Fitting a helical minibinder to a SKP1-like protein

This site on a SKP1-like protein from Petrosaviidae posed a problem of mixed chemistry. Aromatic and aliphatic side chains lay among charged ones across several helices and loops, so a binder had to cover nonpolar surface while leaving polar groups with either water or a partner. All structures and binding effects described here were computed, and none was measured.

Target sequence: MSPEASKKLEPPKMVVLRAYGGAEFEVDVVVASQSGTIKNMIDDGWSVESGVPLPNVEGPVLAKMVEYWKRHVEGGGEEELKEWDKGFVEREKQDLLVITMAAHYLDSQPLFELCCQAVADTIKDMAVEDVREYFGIENDFTPEEERKMRVAHSWAFQ

Starting binder sequence: MSKTEGYRELAHALLKAAAIAIIKEKNISSEERERLLAKVDELREELRRLDREGVEDPRAYFEITRKLFDIAQEYEEIRAAARAR

Folding the sequences together gives this model.
């Protein structure tokens, strides 16, 4: 019996993902490869020592994406995965739009489509004013700034 | 609310958010801003056409959303290049 020999011969199985702000995540390459963008960076020679920089993704968002990738690498029955996905988007409601943008940026198409569906489902029962708040469409402008912006693109400000 | 209506409202909300973000961005050139807003305006016209025609196909509205995220990615790439000086 030589179980230790297989460990010595195995290639590196881990990669470090570095989020905006410096948070780092050591993950299996198989898990990280659920992102087409990260997979391409790994194939281009990024490694554990150099890390894979993800400057447009904050640490908390990346953590949630890694959770999704791990679950989908583990796999399972179609119904079981659908129920897990339903729970995921419910738990992550507060960050759904940010996760959606990150999934698009990282070429994580199944996650992107899941998130778009969940955002659509979330807003379908909201009143208009609640939809504005959900997307962060707030009036941060001074009255003068608002006037200028409304003249150029009035349709965006309703 | 139907699935089509959900994607319709998503597309409308994302259009407004994209336009506001591009308008507020101080760190891109006016040429870059005009180019990005022109793309948003084209998608707005397509979305308004779907609304006028009463399209009952969620894929049509989802395609607007996909294209909006392409614009958002281009916007973020421009911002990242500006910050990398």

The 85-residue binder met the target with three helices. The first ran from target Val119 and Ala120, past Phe135, to the region around Met149 and Trp155. The second touched target His153 and Trp155, and the third lay against a patch that included target Met101, His104 and Phe112. A script chose the mutations, and each candidate was built on and compared with the best design so far, called the template.

Candidate 1. With Ile20→Val in place, the binder was predicted to roughly match the template. Ile20, on the first helix, rested against target Ile137 and Phe157, and valine kept both contacts, while binder Ala17 gained one with Ile137. Both side chains are nonpolar and branched at the beta carbon, which may be why losing one carbon mattered little. The template stayed unchanged.

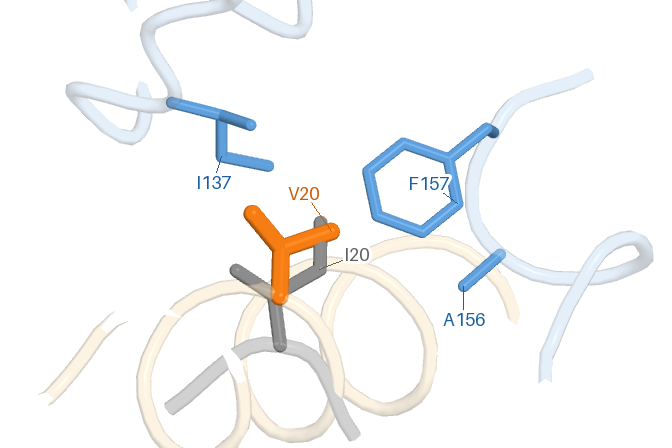
Ile20→Val near target Ile137, Ala156 and Phe157, with the old side chain in gray, the new one in orange and target residues in blue. Throughout, dashed lines are the polar contacts of just the one model drawn; the text counts only contacts that most of the models share.

Candidate 2. In the model, Ile23→Ser left the binder no better or worse at binding. Near the end of the first helix, isoleucine touched target Met149 and His153, whereas the small, polar serine reached only Met149. This contact with the histidine therefore seemed dispensable. The mutation was not kept.

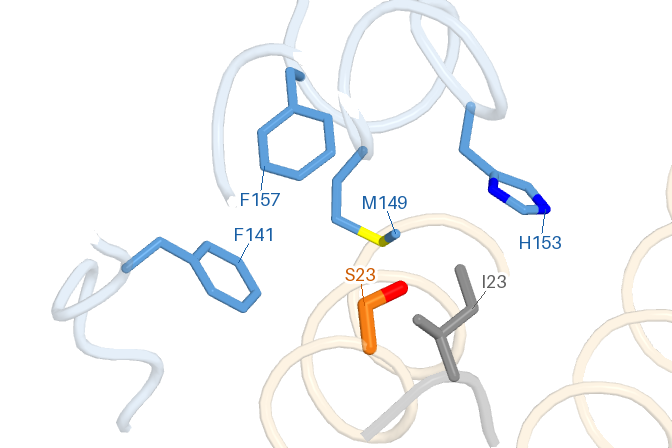
Ile23→Ser beside target Phe141, Met149, His153 and Phe157.

Candidate 3. With Arg44→Trp and Phe69→Gln applied, predicted binding was reduced. Arg44, on the second helix, had lain against target Trp155, and Phe69, on the third, had nestled among target Thr100, Met101, His104 and Phe112. The candidate could not be placed reliably, so its new contacts were unknown, and it was dropped. A polar amide may have been a poor substitute for a phenyl ring in that patch, but the bulky tryptophan could also have been responsible.

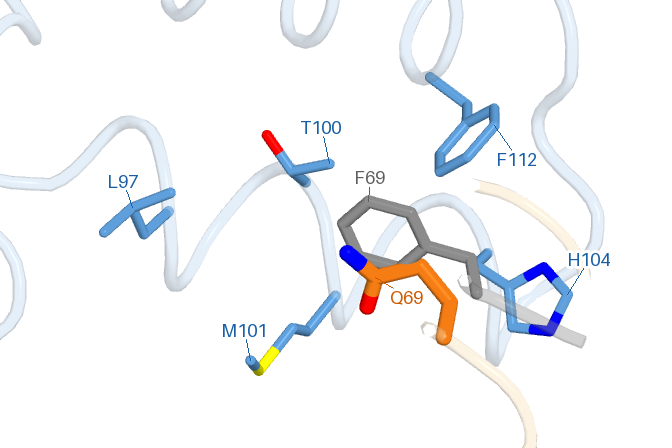
Phe69→Gln among target Leu97, Thr100, Met101, His104 and Phe112.

Candidate 4. Once Gly6→Ala was made, recognition of the target was expected to continue largely unaltered. Early in the first helix, glycine only grazed target Ala120, and alanine brushed Gln117 and Ala120 just as lightly. Alanine generally suits a helix better than glycine, but its methyl group apparently added too little interface to matter. The template kept glycine.

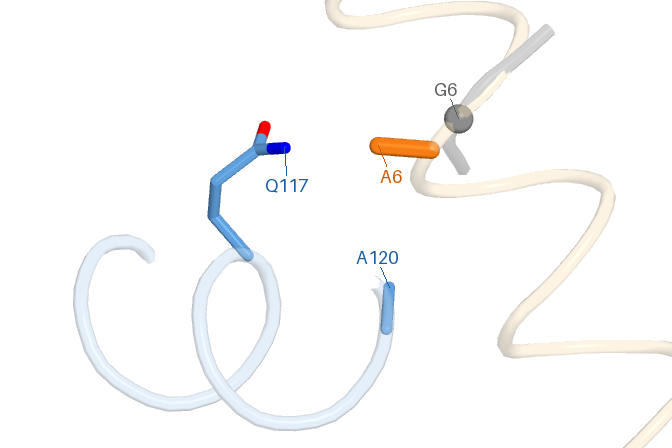
Gly6→Ala near target Gln117 and Ala120, with the old binder laid onto the new pose.

Candidate 5. With Leu37→Asn and Phe69→Leu in place, the binder was predicted to underperform the template. Leu37, on the second helix, had leaned on target His153, while Phe69 had occupied the patch around target His104 and Phe112. No dependable arrangement emerged for the new complex. Leucine lacks a flat aromatic face, and asparagine puts a polar group where a nonpolar one had been, so either might have cost packing. Neither was retained.

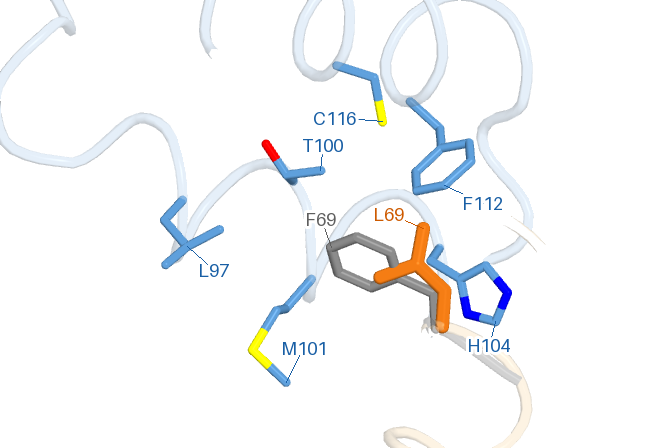
Phe69→Leu near target Met101, His104 and Phe112, with the candidate laid onto the earlier design's pose.

Candidate 6. In the model, Phe69→Leu with Asp70→Ser left the binder worse at binding. These neighbors had both engaged target His104, the ring by packing and the carboxylate through a hydrogen bond. The positions of their replacements were uncertain, though two smaller side chains could plausibly have loosened the hold on that histidine. Because leucine again came with a second mutation, its own effect remained unresolved. The pair was discarded.

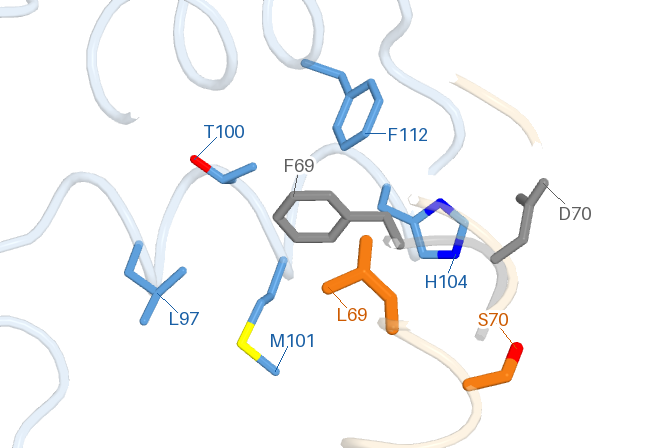
Phe69→Leu and Asp70→Ser facing target Thr100, Met101, His104 and Phe112.

Candidate 7. With Leu10→Val and Phe69→Pro applied, computed binding was reduced. Leu10, on the first helix, had covered target Val119 and Ala120, so this candidate altered two contact regions at once, and it gave no trustworthy bound structure. Proline cannot donate a backbone hydrogen bond and may have distorted the third helix as well as removing the ring, although the shorter valine could have contributed. The starting design remained the template.

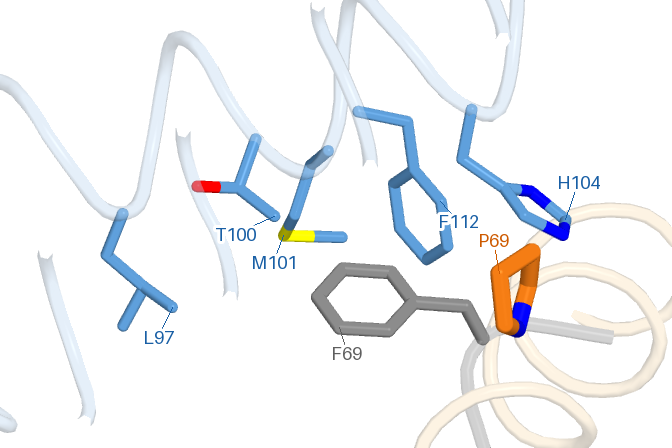
Phe69→Pro near target Met101, His104 and Phe112, with the candidate superimposed on the earlier design's pose.

Candidate 8. Once Glu9→Tyr was made, recognition of the target was expected to improve greatly. On the first helix, glutamate had scarcely reached target Ile123, whereas tyrosine settled against target Lys124. An aromatic ring can lie along the hydrocarbon stem of a lysine, which may have helped in this template, though one new contact hardly explained so large a gain. This candidate became the template.

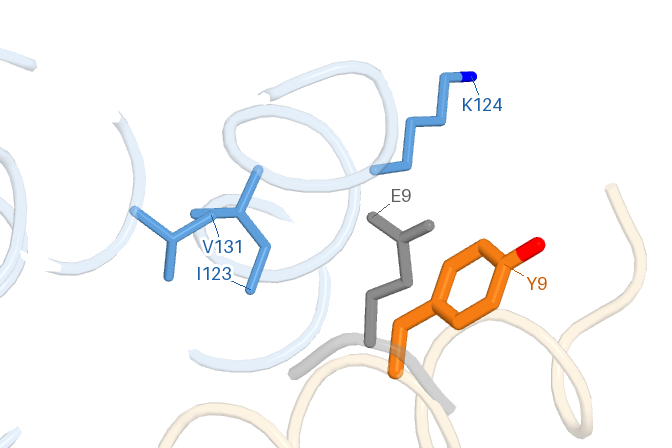
Glu9→Tyr beside target Ile123, Lys124 and Val131.

Candidate 9. With Ala21→Val and Ala72→Met in place, the binder was predicted to fall far short of the template. Ala21, on the first helix, had skimmed target Ile137, and Ala72, on the third, had sat against target Met101. The new complex was too uncertain to interpret. Both mutations added bulk where the proteins already met, so crowding was a reasonable guess, but it could not be assigned to either position. Both were dropped.

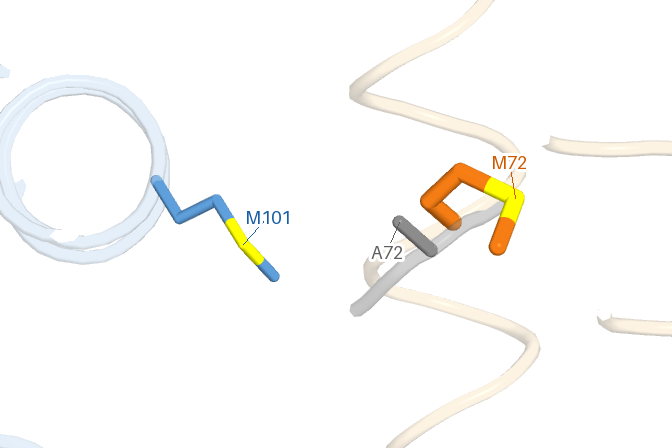
Ala72→Met next to target Met101.

Candidate 10. In the model, Thr65→Val left the binder far better at binding. This third-helix mutation exchanged a hydroxyl for a methyl group, and both residues made only glancing contact with target Cys116. Elsewhere, binder Met1 gained target Ala120, binder Ala21 gained target Ile137, binder Phe62 traded target Cys116 for Gln109, and binder Leu10 lost target Val119. The local contact did not explain the gain; a less polar side chain may have let the binder seat itself differently. Val65 joined Tyr9 in the template.

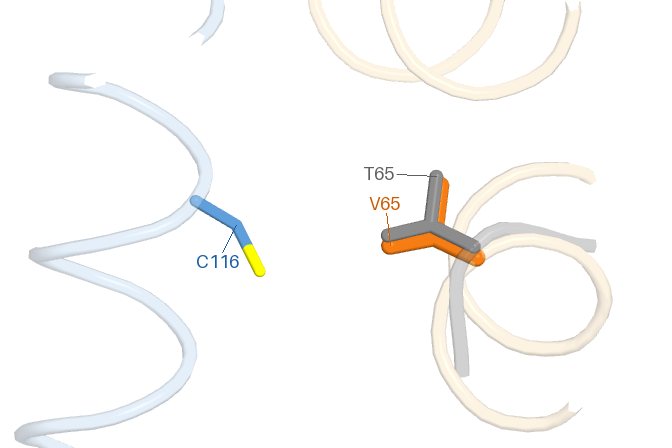
Thr65→Val next to target Cys116.

Candidate 11. With Gly6→Lys and Ile23→Phe applied, predicted binding was enhanced. Where glycine had hardly met the target, lysine extended along target Gln117, Ala120 and Asp121 and formed a salt bridge with the aspartate. Phenylalanine kept target Met149 and exchanged His153 for Lys148. Binder Tyr9 also gained a hydrogen bond to the backbone of target Ile123, and binder Leu37 picked up contact with target His153. Charge pairing and broader nonpolar packing were both plausible contributors, but neither mutation was tested alone. Both were carried forward.

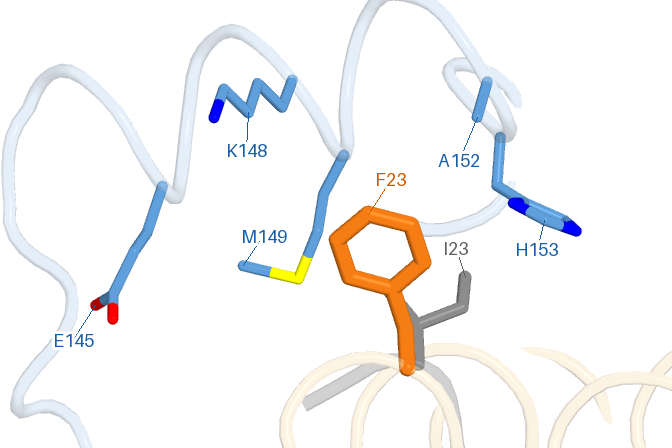
Ile23→Phe among target Glu145, Lys148, Met149, Ala152 and His153.

Candidate 12. Once Phe23→Tyr was made, recognition was expected to continue much as before. Tyrosine stayed on target Met149 but touched Ala152 and His153 in place of Lys148, while binder Ala72 gained contact with target Met101. The site seemed to accommodate the extra hydroxyl without rewarding it, and the template kept Phe23.

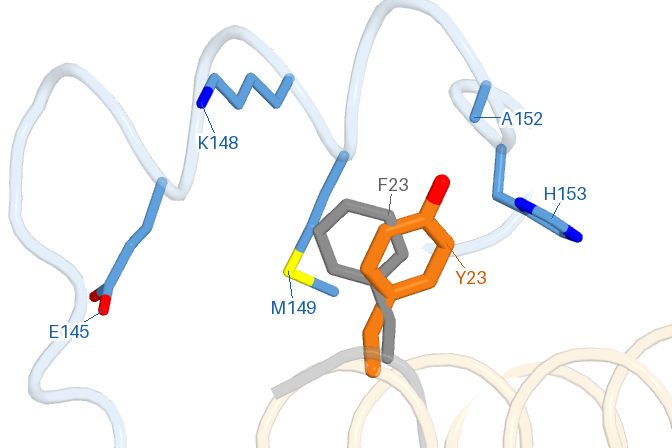
Phe23→Tyr among target Glu145, Lys148, Met149, Ala152 and His153.

Candidate 13. With Phe69→Ser in place, the binder was predicted to underperform the template by a wide margin. The ring had spanned target Thr100, Met101, His104 and Phe112, and without it no reliable binding arrangement was found. This mutation isolated position 69, suggesting that the ring anchored the third helix on a patch that serine was too small and polar to cover. That reading also fitted the earlier losses in candidates carrying glutamine, leucine or proline there. Phe69 stayed.

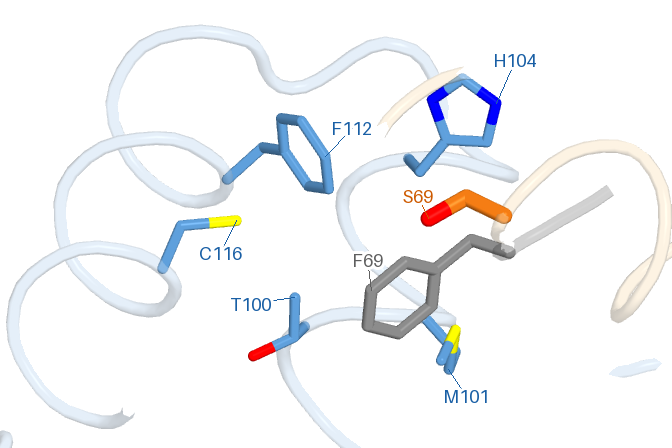
Phe69→Ser facing target Thr100, Met101, His104, Phe112 and Cys116.

Candidate 14. In the model, Asp41→Thr left binding about where it had been. From the second helix, aspartate had only brushed target His153 and Trp155, and threonine made no lasting contact. A residue so peripheral probably had little to lose along with its charge. The template was unchanged.

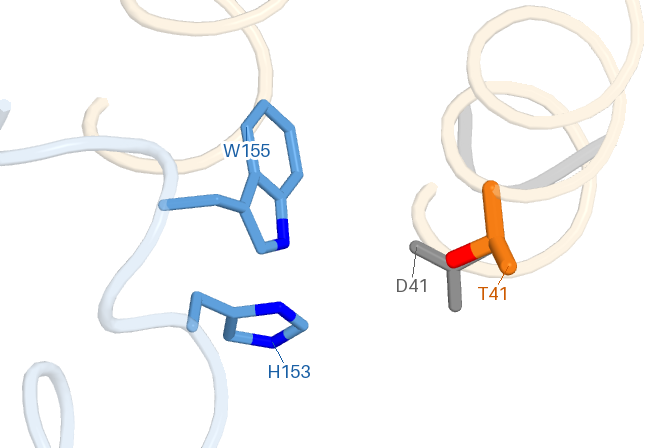
Asp41→Thr near target His153 and Trp155.

Candidate 15. With Tyr9→Glu applied, computed binding was maintained. The reversion gave up packing against target Ile123 and Lys124 and the hydrogen bond to the Ile123 backbone, and glutamate found no steady partner. The contacts did not explain why this cost so little after tyrosine's earlier large gain. Perhaps the mutations adopted since had made the ring less necessary, because a residue's value can depend on the rest of the design. Tyr9 remained in the template.

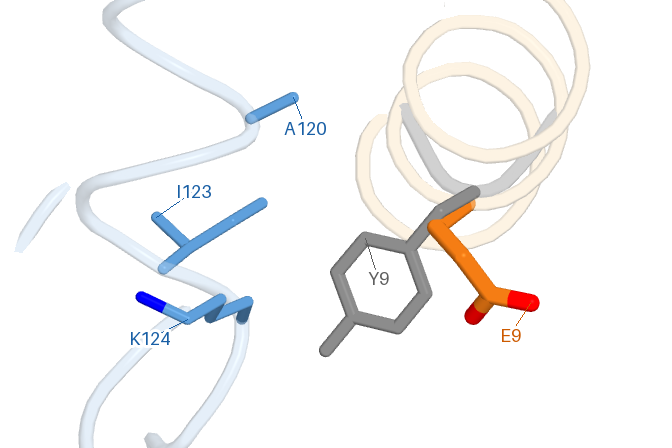
Tyr9→Glu beside target Ala120, Ile123 and Lys124.

Candidate 16. Once Val40→Ala and Arg66→Tyr were made, recognition was expected to deteriorate. On the second helix, alanine lost valine's faint contact with target Trp155. On the third, tyrosine kept arginine's contact with target Phe112 and added packing and a backbone hydrogen bond with His104. Binder Leu10 regained target Val119, but binder Ile20 lost target Phe157. Looser packing near the target's C-terminus may have outweighed the additions, although the two mutations could not be separated. Neither was kept.

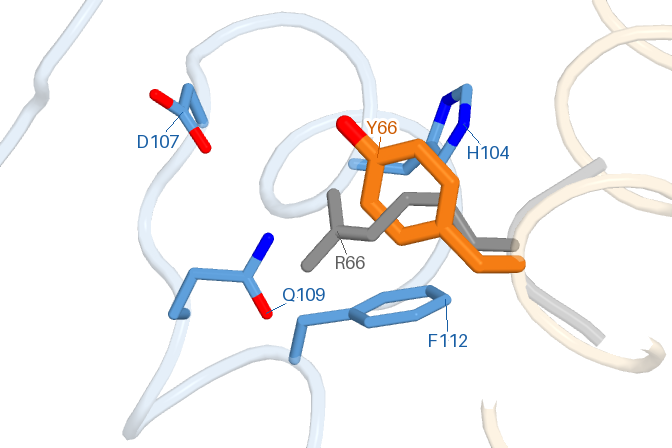
Arg66→Tyr near target His104, Asp107, Gln109 and Phe112.

Candidate 17. With Tyr9→Arg and Ile20→Leu in place, the binder was predicted to be about level with the template. Arginine lost tyrosine's hydrogen bond and packing, merely grazing target Lys124. Leucine kept isoleucine's contacts with target Arg132, Phe141, Ala156 and Phe157 and added Ile137 and Met149. Binder Phe23, Phe62 and Ala72 gained target Glu145, Cys116 and Met101, respectively, while binder Ala21 lost target Ile137. Gains and losses may have cancelled, or both mutations may have been nearly neutral. The template stood.

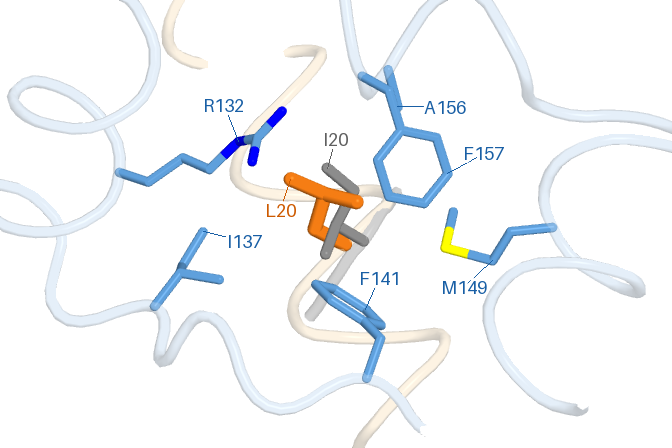
Ile20→Leu among target Arg132, Ile137, Phe141, Met149, Ala156 and Phe157.

Candidate 18. In the model, Ile20→Val, now made on the later template, left the binder no better or worse at binding. Valine held target Arg132, Phe141 and Phe157 but no longer reached Ala156. Binder Ala19 gained target His153, and binder Phe62 lost target Gln109. This largely nonpolar pocket again seemed tolerant of small changes in aliphatic shape, and Ile20 was retained.

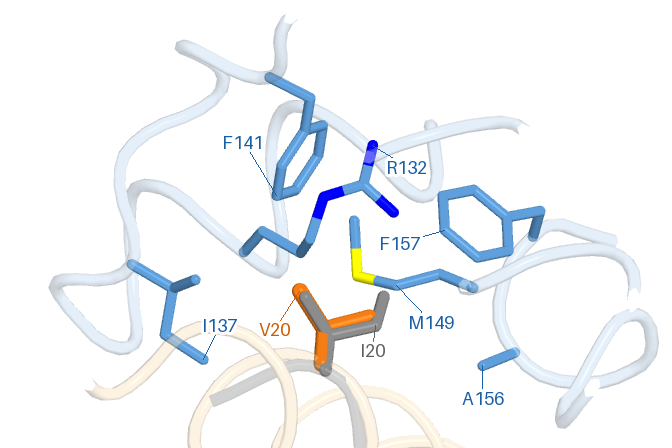
Ile20→Val among target Arg132, Ile137, Phe141, Met149, Ala156 and Phe157.

The best design overall was candidate 11, which carried Gly6→Lys, Glu9→Tyr, Ile23→Phe and Thr65→Val. It was predicted to bind far better than the starting design, and its interface was modelled with confidence.

Final binder sequence: MSKTEKYRYLAHALLKAAAIAIFKEKNISSEERERLLAKVDELREELRRLDREGVEDPRAYFEIVRKLFDIAQEYEEIRAAARAR

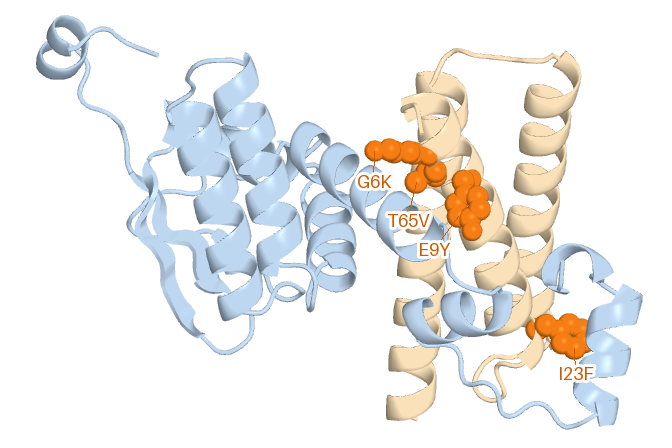
The whole final complex, with the target in pale blue, the binder in pale orange and side chains that differ from the start as orange spheres.

The predictions most clearly favored phenylalanine at binder position 69, set against target Thr100, Met101, His104 and Phe112. Around it, binder Phe62 and Arg66 also contacted Phe112, and binder Asp70 and Gln73 formed hydrogen bonds to His104, though none of these four was tested alone. Nonpolar valine was strongly preferred to threonine at binder position 65.

Along the binder's first helix, the predictions favored lysine at position 6, opposite target Asp121, together with an aromatic ring at position 23, against target Met149. Tyrosine at position 9 helped greatly at first but later appeared replaceable, and position 20 accepted isoleucine, valine or leucine. The final model also surrounded target Trp155 with binder Leu15, Lys16, Ala19 and Arg44, and paired binder Lys24 and Lys26 with target Asp140 and Glu145.

The main change to avoid was loss of the ring at binder position 69. The predictions also disfavored Ala21→Val together with Ala72→Met, and Val40→Ala together with Arg66→Tyr, so neither added bulk nor added contacts guaranteed better predicted binding.